Scientist: The target is a class I cytochrome c from a Gammaproteobacteria bacterium.

Target sequence: MGIQYMYLRFLTKLKKAFTNLILYWCFLTSSISFSQTLQEGIFTEAQAARGAEEYAARCASCHSADLRGNSNSPSLVGLSFMFIWEDRNLGELFEKMSSEMPTENPGSLSQQSYAAILAFIIKSNGFPAGETVLASNAEALSSIQISSQ

Starting minibinder: PSPHEIAKERRRMLAEMVEALMAEMRARRIDPELYDNVKRKFDAAKAEDAKAKPEDDARVRRRFLDALSLAEGYLDMTPEEREAKAERLR

Here is the predicted structure of the unmutated complex.
């Protein structure tokens, strides 16, 4: 009734402390998990400006200069756009654009051109520019949720 | 719930959003021609919705989205831009 009892209680305390440390580490790693949002400046002004030019040349005839579309082409801005795309990811939008648009010649633009046009659409919805160039592939964009937040 | 039931609930949400924008257009005294243009599109969408079958879900949703985008567009215009649009509807 001595050293062996103290030793077992000590090991139990170490095991409990180690378990708490693992949980704390798991919580810390979860807390530092980074996901990009549209509010973080995920495109550059230069990229959006190029996108505006390409949009005017290739998209505006169907989607209108104001991006609000018409009876044949959906809105790319505002409540109508966000209703469709809220809680989906930017990779899904990029994939749809790059594989299906323009409807007369699907997939005819470069991936960099589709990314520039997407940057222009995001900017036109009131999201800020920053120092990061918007990625030109659906996989890289799949981590970015489309949200008004 | 079935895909058709989900689609109907989402159209109900869209209809409420269009109604809210139309109420805002009234409150701001937006040009009657522009209000009536939104109302025509919205009433047509509701008429199609009342008899919509599962195969109609995507098309009817689009009608509500068109009315929503039109109303929002008019509210975002300057008074001068609205007057130009209203003149074309007269």
């Amino acid at each position: 009734m001595g050293i062996q009892y103290m030793y077992l209680r000590f090991l139990t305390k170490l095991k409990k402390a180690f378990t708490n440390l693992i949980l704390y580490w798991c919580f810390l790693t979860s807390s530092i998990s980074f996901s990009q949002t549209l509010q973080e400046g995920i495109f550059t002004e230069a990229q959006a400006a190029r996108g505006a030019e390409e949009y005017a040349a290739r998209c505006a005839s169907c989607h209108s200069a104001d991006l609000r579309g018409n009876s044949n082409s959906p809105s790319l801005v505002g409540l109508s756009f966000m209703f469709i795309w809220e809680d989906r990811n930017l990779g899904e939008l990029f994939e749809k654009m790059s594989s299906e648009m323009p409807t007369e010649n699907p997939g005819s633009l470069s991936q960099q051109s589709y990314a520039a046009i997407l940057a222009f659409i995001i900017k036109s919805n009131g999201f800020p520019a920053g120092e990061t160039v918007l990625a030109s592939n659906a996989e890289a964009l799949s981590s970015i949720q489309i949200s008004s937040q | 719930p079935s895909p058709h039931e989900i689609a109907k609930e989402r159209r109900r949400m869209l209809a409420e959003m269009v109604e809210a924008l139309m109420a805002e257009m009234r409150a701001r005294r937006i040009d009657p021609e522009l209000y009536d243009n939104v109302k025509r599109k919205f009433d047509a969408a509701k008429a199609e919705d009342a008899k919509a079958k599962p195969e109609d879900d995507a098309r009817v949703r689009r009608r509500f989205l068109d009315a929503l985008s039109l109303a929002e567009g008019y509210l975002d215009m300057t008074p001068e831009e609205r007057e130009a649009k209203a003149e074309r509807l007269r």

Colleague: All the structures and changes in binding here are predicted, and none is measured.

Scientist: What does M to K at position 13 of the binder do?

Colleague: It comes out ahead in the prediction. M13, in the first helix, rests against the target's F83, and K13 does too. Lysine may keep its carbon chain against the ring while turning its charge toward water, though the unchanged contact doesn't explain the gain. This mutant becomes the current lead.

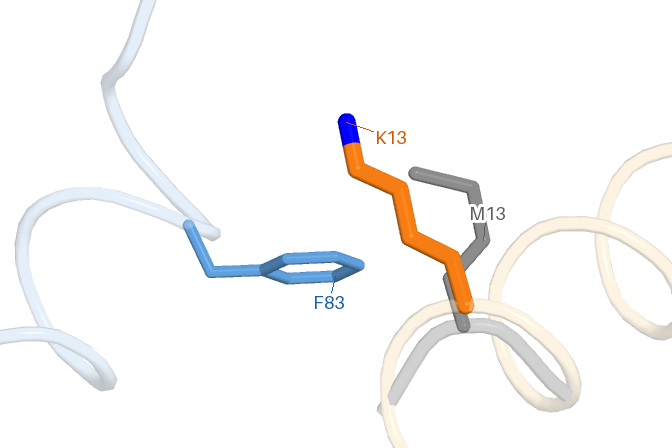
M to K at position 13 beside the target's F83, with the old side chain gray, the new one orange and the target's residues blue. The close-ups each come from a single predicted structure, whose polar contacts are dashed; the text goes by what most predictions agree on, which may be fewer bonds.

Scientist: And R to I at position 10, in the same helix?

Colleague: That is expected to be a much weaker binder than the current lead. R10 lies against the target's F83 and hydrogen bonds to its backbone. Isoleucine is shorter and its side chain cannot donate a hydrogen bond, and the mutant has no reliable docked position. R10 stays.

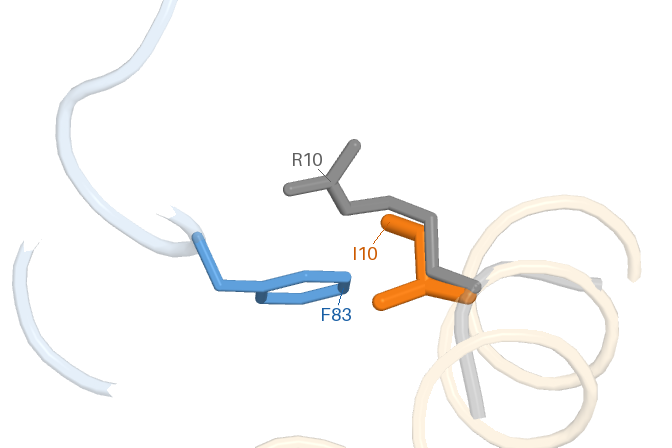
R to I at position 10, overlaid on the lead's pose, with the target's F83.

Scientist: How about R to L at position 62?

Colleague: It falls far behind in the prediction. R62, in the third helix, hydrogen bonds to the backbone of the target's N70, S71 and S73 and touches S73 and P74. Arginine suits the exposed carbonyls of a loop, whereas leucine offers them no partner. That may be why the binding mode becomes uncertain.

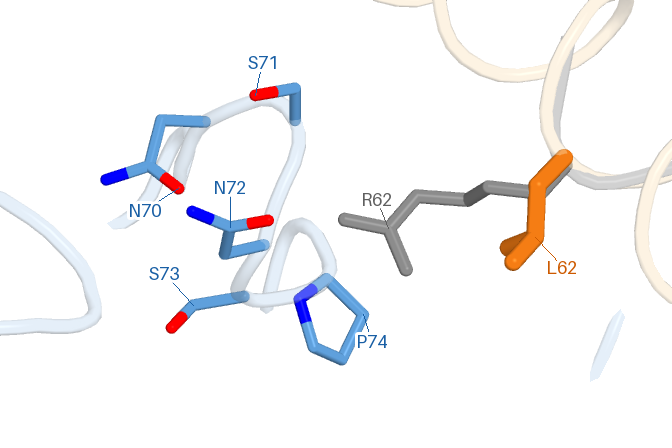
R to L at position 62, overlaid on the lead's pose, with the target's N70, S71, S73 and P74.

Scientist: What happens with R to F at position 10?

Colleague: A far weaker binder is expected. Phenylalanine could in principle stack on the target's F83, but no dependable complex emerges. It gives up arginine's backbone hydrogen bond, charge and flexibility all at once, so any of those could matter.

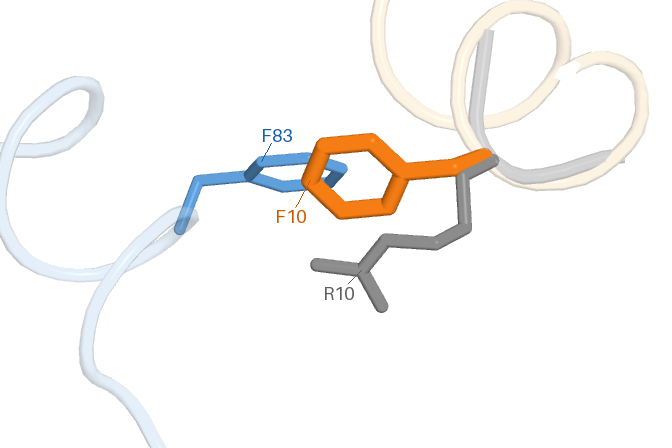
R to F at position 10, overlaid on the lead's pose, with the target's F83.

Scientist: And G to F at position 73?

Colleague: The prediction puts it well behind. The binder's G73, in the third helix, only grazes the target's R68, and with phenylalanine the docking is unresolved. A large ring where there was no side chain might crowd that arginine or disturb the binder's own packing.

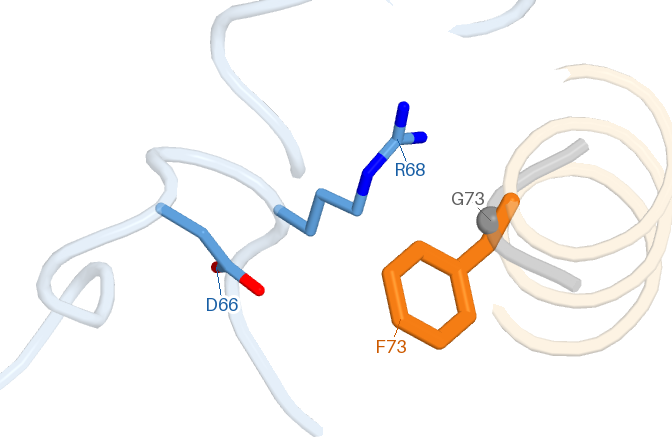
G to F at position 73, with the target's D66 and R68.

Scientist: Next door, what about E to F at position 72?

Colleague: This mutant is expected to bind much more weakly. The binder's E72 nestles against the target's G78 and L79 and hydrogen bonds to the L79 backbone. A carboxylate can accept a bond from a backbone NH, which a phenyl ring cannot replace. The mutant finds no convincing fit.

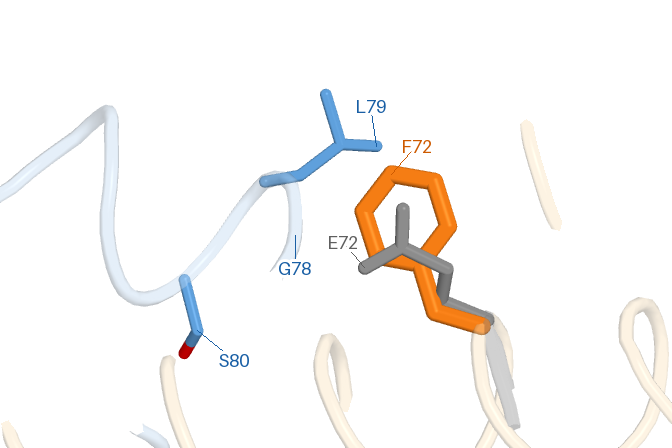
E to F at position 72, overlaid on the lead's pose, with the target's G78, L79 and S80.

Scientist: Then E to Y at position 72, with a hydroxyl on the ring?

Colleague: It also comes out far behind in the prediction, with no settled placement. Tyrosine can hydrogen bond, but its hydroxyl sits at the far end of a rigid ring, probably poorly placed for the target backbone that glutamate reaches.

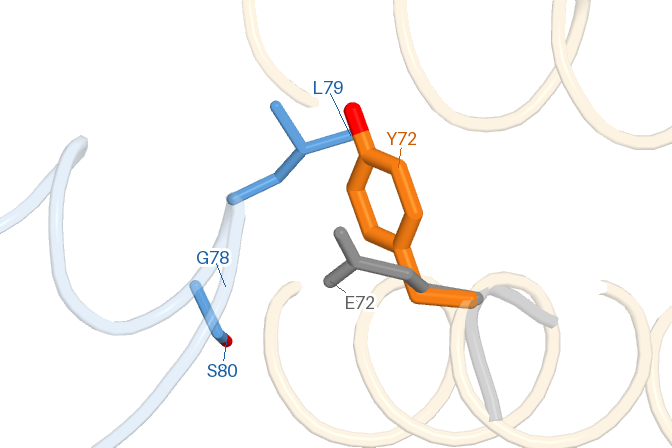
E to Y at position 72, overlaid on the lead's pose, with the target's G78, L79 and S80.

Scientist: How does L to M at position 65 fare?

Colleague: Much weaker binding is predicted. L65, in the third helix, fits against the target's S80, F83 and I84, and its backbone hydrogen bonds to S80. Methionine is also hydrophobic and has the same backbone, yet its complex is doubtful. I infer that this patch prefers leucine's compact, branched shape.

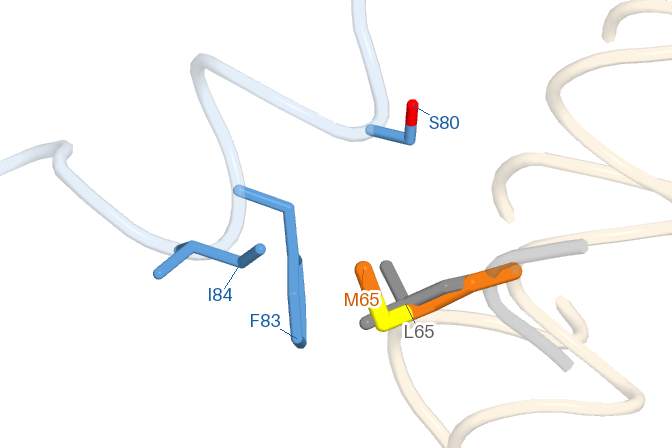
L to M at position 65, with the target's S80, F83 and I84.

Scientist: What about S to A at position 69?

Colleague: It trails by a wide margin in the prediction, with no trustworthy pose. In the current lead, the binder's S69 only brushes the target's R68, S75 and S80, which hardly explains such a drop. It does hydrogen bond to the target's S75 in the starting design, so the hydroxyl that alanine lacks may matter.

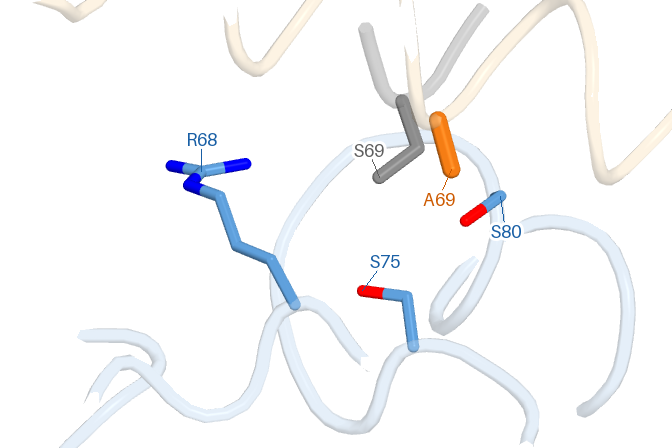
S to A at position 69, with the target's R68, S75 and S80.

Scientist: And E to W at position 72?

Colleague: Expect a far weaker binder, again without a clear docking. Tryptophan offers plenty of surface for the target's L79, but its ring NH is a donor, so it cannot take over glutamate's likely role as an acceptor.

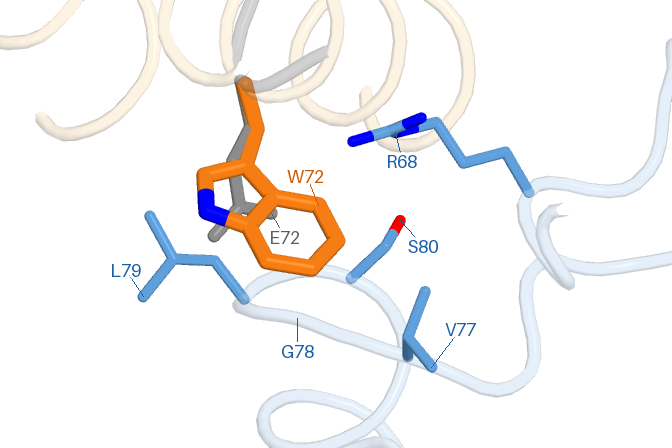
E to W at position 72, overlaid on the lead's pose, with the target's R68, G78 and L79.

Scientist: What does E to D at position 72 give?

Colleague: It lands far behind in the prediction, and its placement is uncertain. Aspartate keeps the charge but is one carbon shorter, so charge alone is not enough. Together with the aromatic substitutions, this suggests the site needs a carboxylate with enough reach to meet the backbone of the target's L79.

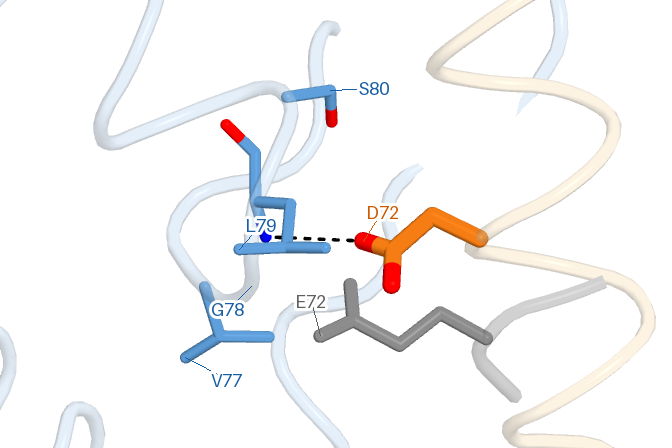
E to D at position 72, with the target's G78, L79 and S80.

Scientist: How about R to Y at position 10?

Colleague: That mutant is expected to be a much weaker binder, and it has no well-defined pose. Tyrosine brings a ring and a hydrogen bond donor, but evidently these don't replace arginine beside the target's F83. As with isoleucine and phenylalanine, the long, flexible, positively charged side chain may be what is missed.

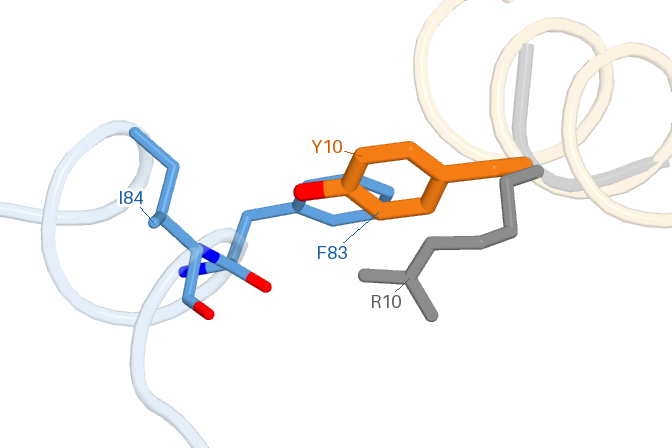
R to Y at position 10, overlaid on the lead's pose, with the target's F83 and I84.

Scientist: And L to R at position 14?

Colleague: In the prediction it drops far behind. L14, in the first helix, makes a nonpolar contact with the target's F83, and with arginine the complex can't be placed reliably. Although the neighboring position 13 accepts lysine, position 14 may be too enclosed for a charge.

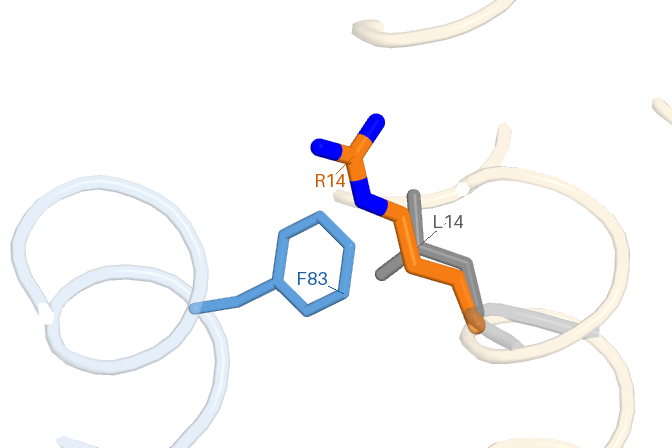
L to R at position 14, overlaid on the lead's pose, with the target's F83.

Scientist: What is the result of S to H at position 69?

Colleague: It is expected to bind far more weakly, with no secure fit. Histidine is polar but much bulkier than serine, and may not fit beside the target's R68, S75 and S80. Taken with alanine, that suggests the position needs to be both small and polar.

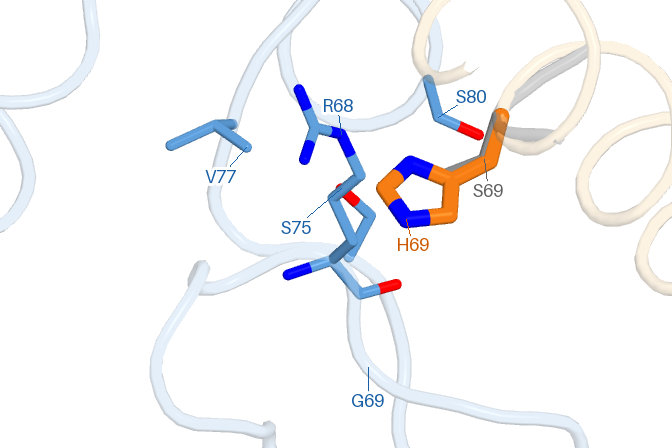
S to H at position 69, overlaid on the lead's pose, with the target's R68, S75 and S80.

Scientist: What about L to S at position 70?

Colleague: It comes out far ahead in the prediction. Neither leucine nor serine at this third-helix position keeps steady contact with the target, but the surrounding contacts shift. The binder's D66 now rests against the target's N70 and S71, and the binder's S69 hydrogen bonds to the target's S75. Meanwhile, the binder's R62 loses its bonds to the backbone of the target's N70 and S73. The effect looks indirect: a smaller side chain may let the helix sit differently against the target's loop. This is now the current lead, carrying K13 and S70.

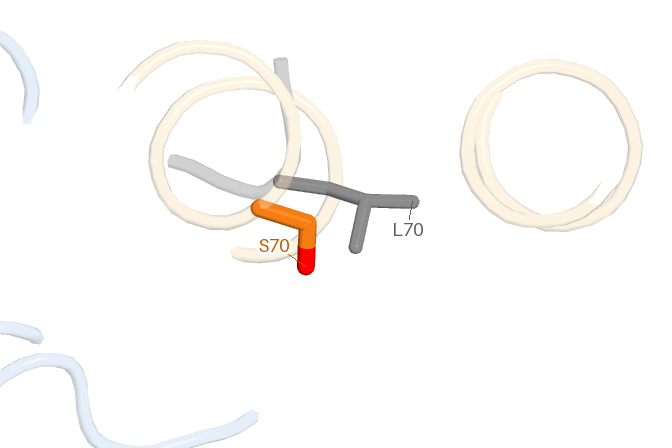
L to S at position 70, with no target residue close enough to be drawn.

Scientist: And R to E at position 61?

Colleague: This one is expected to be a stronger binder than the current lead. R61, in the third helix, has no lasting target contact, and E61 just skims the target's F83. The backbone of the binder's S69 gains a hydrogen bond to the target's R68. The binder's R10 loses its bond to the target's F83 backbone, so that bond is apparently dispensable here, and the binder's L68 leaves the target's S80. Reversing the charge might ease repulsion among the binder's nearby arginines, but the contacts don't settle the cause. The substitution is kept.

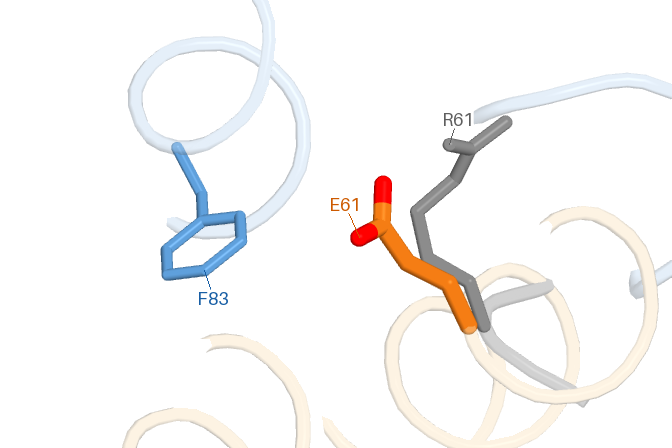
R to E at position 61, with the target's F83.

Scientist: Which design is best overall?

Colleague: The one combining M to K at position 13, L to S at position 70 and R to E at position 61. It comes out far ahead of the start in the prediction, with a confidently modelled interface.

Final sequence: PSPHEIAKERRRKLAEMVEALMAEMRARRIDPELYDNVKRKFDAAKAEDAKAKPEDDARVERRFLDALSSAEGYLDMTPEEREAKAERLR

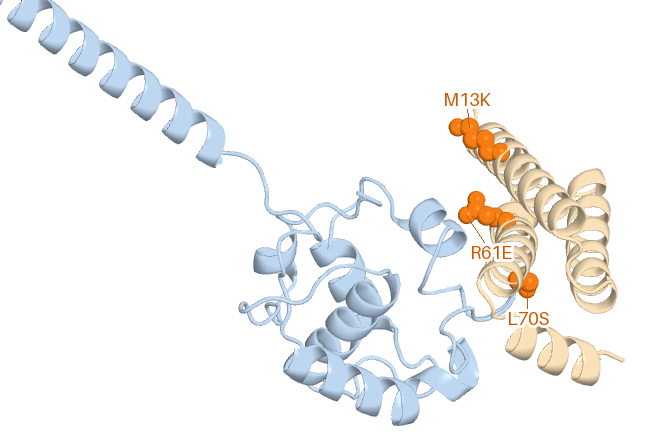
The whole final complex, with the target pale blue, the binder pale orange and the side chains that differ from the start as orange spheres.

Scientist: So what does this target want from a binder?

Colleague: The predictions favor nonpolar cover for the target's L79, F83 and I84, supplied by the binder's L14, M17, L21, L65 and L68, with arginine at position 10 lying against F83. Of those leucines and methionines, only positions 14 and 65 are tested, and both prefer leucine to the replacement tried.

Along the target's loop, they favor polar side chains of the right length. The binder's R62 bonds to the backbone of the target's S71, and the binder's D66 lies against the target's N70 and S71. The binder's small S69 bonds to the target's R68, S75 and S80. The binder's E72 reaches the target's L79 backbone and, like the binder's D76, forms a salt bridge with the target's R68.

On the binder, they argue against aromatic rings at positions 10, 69, 72 and 73, arginine at 14, a shorter acid at 72, and nonpolar replacements at 10, 62 and 69. The predicted gains come from K13, E61 and S70, at or beyond the edge of the interface, with the central side chains left in place.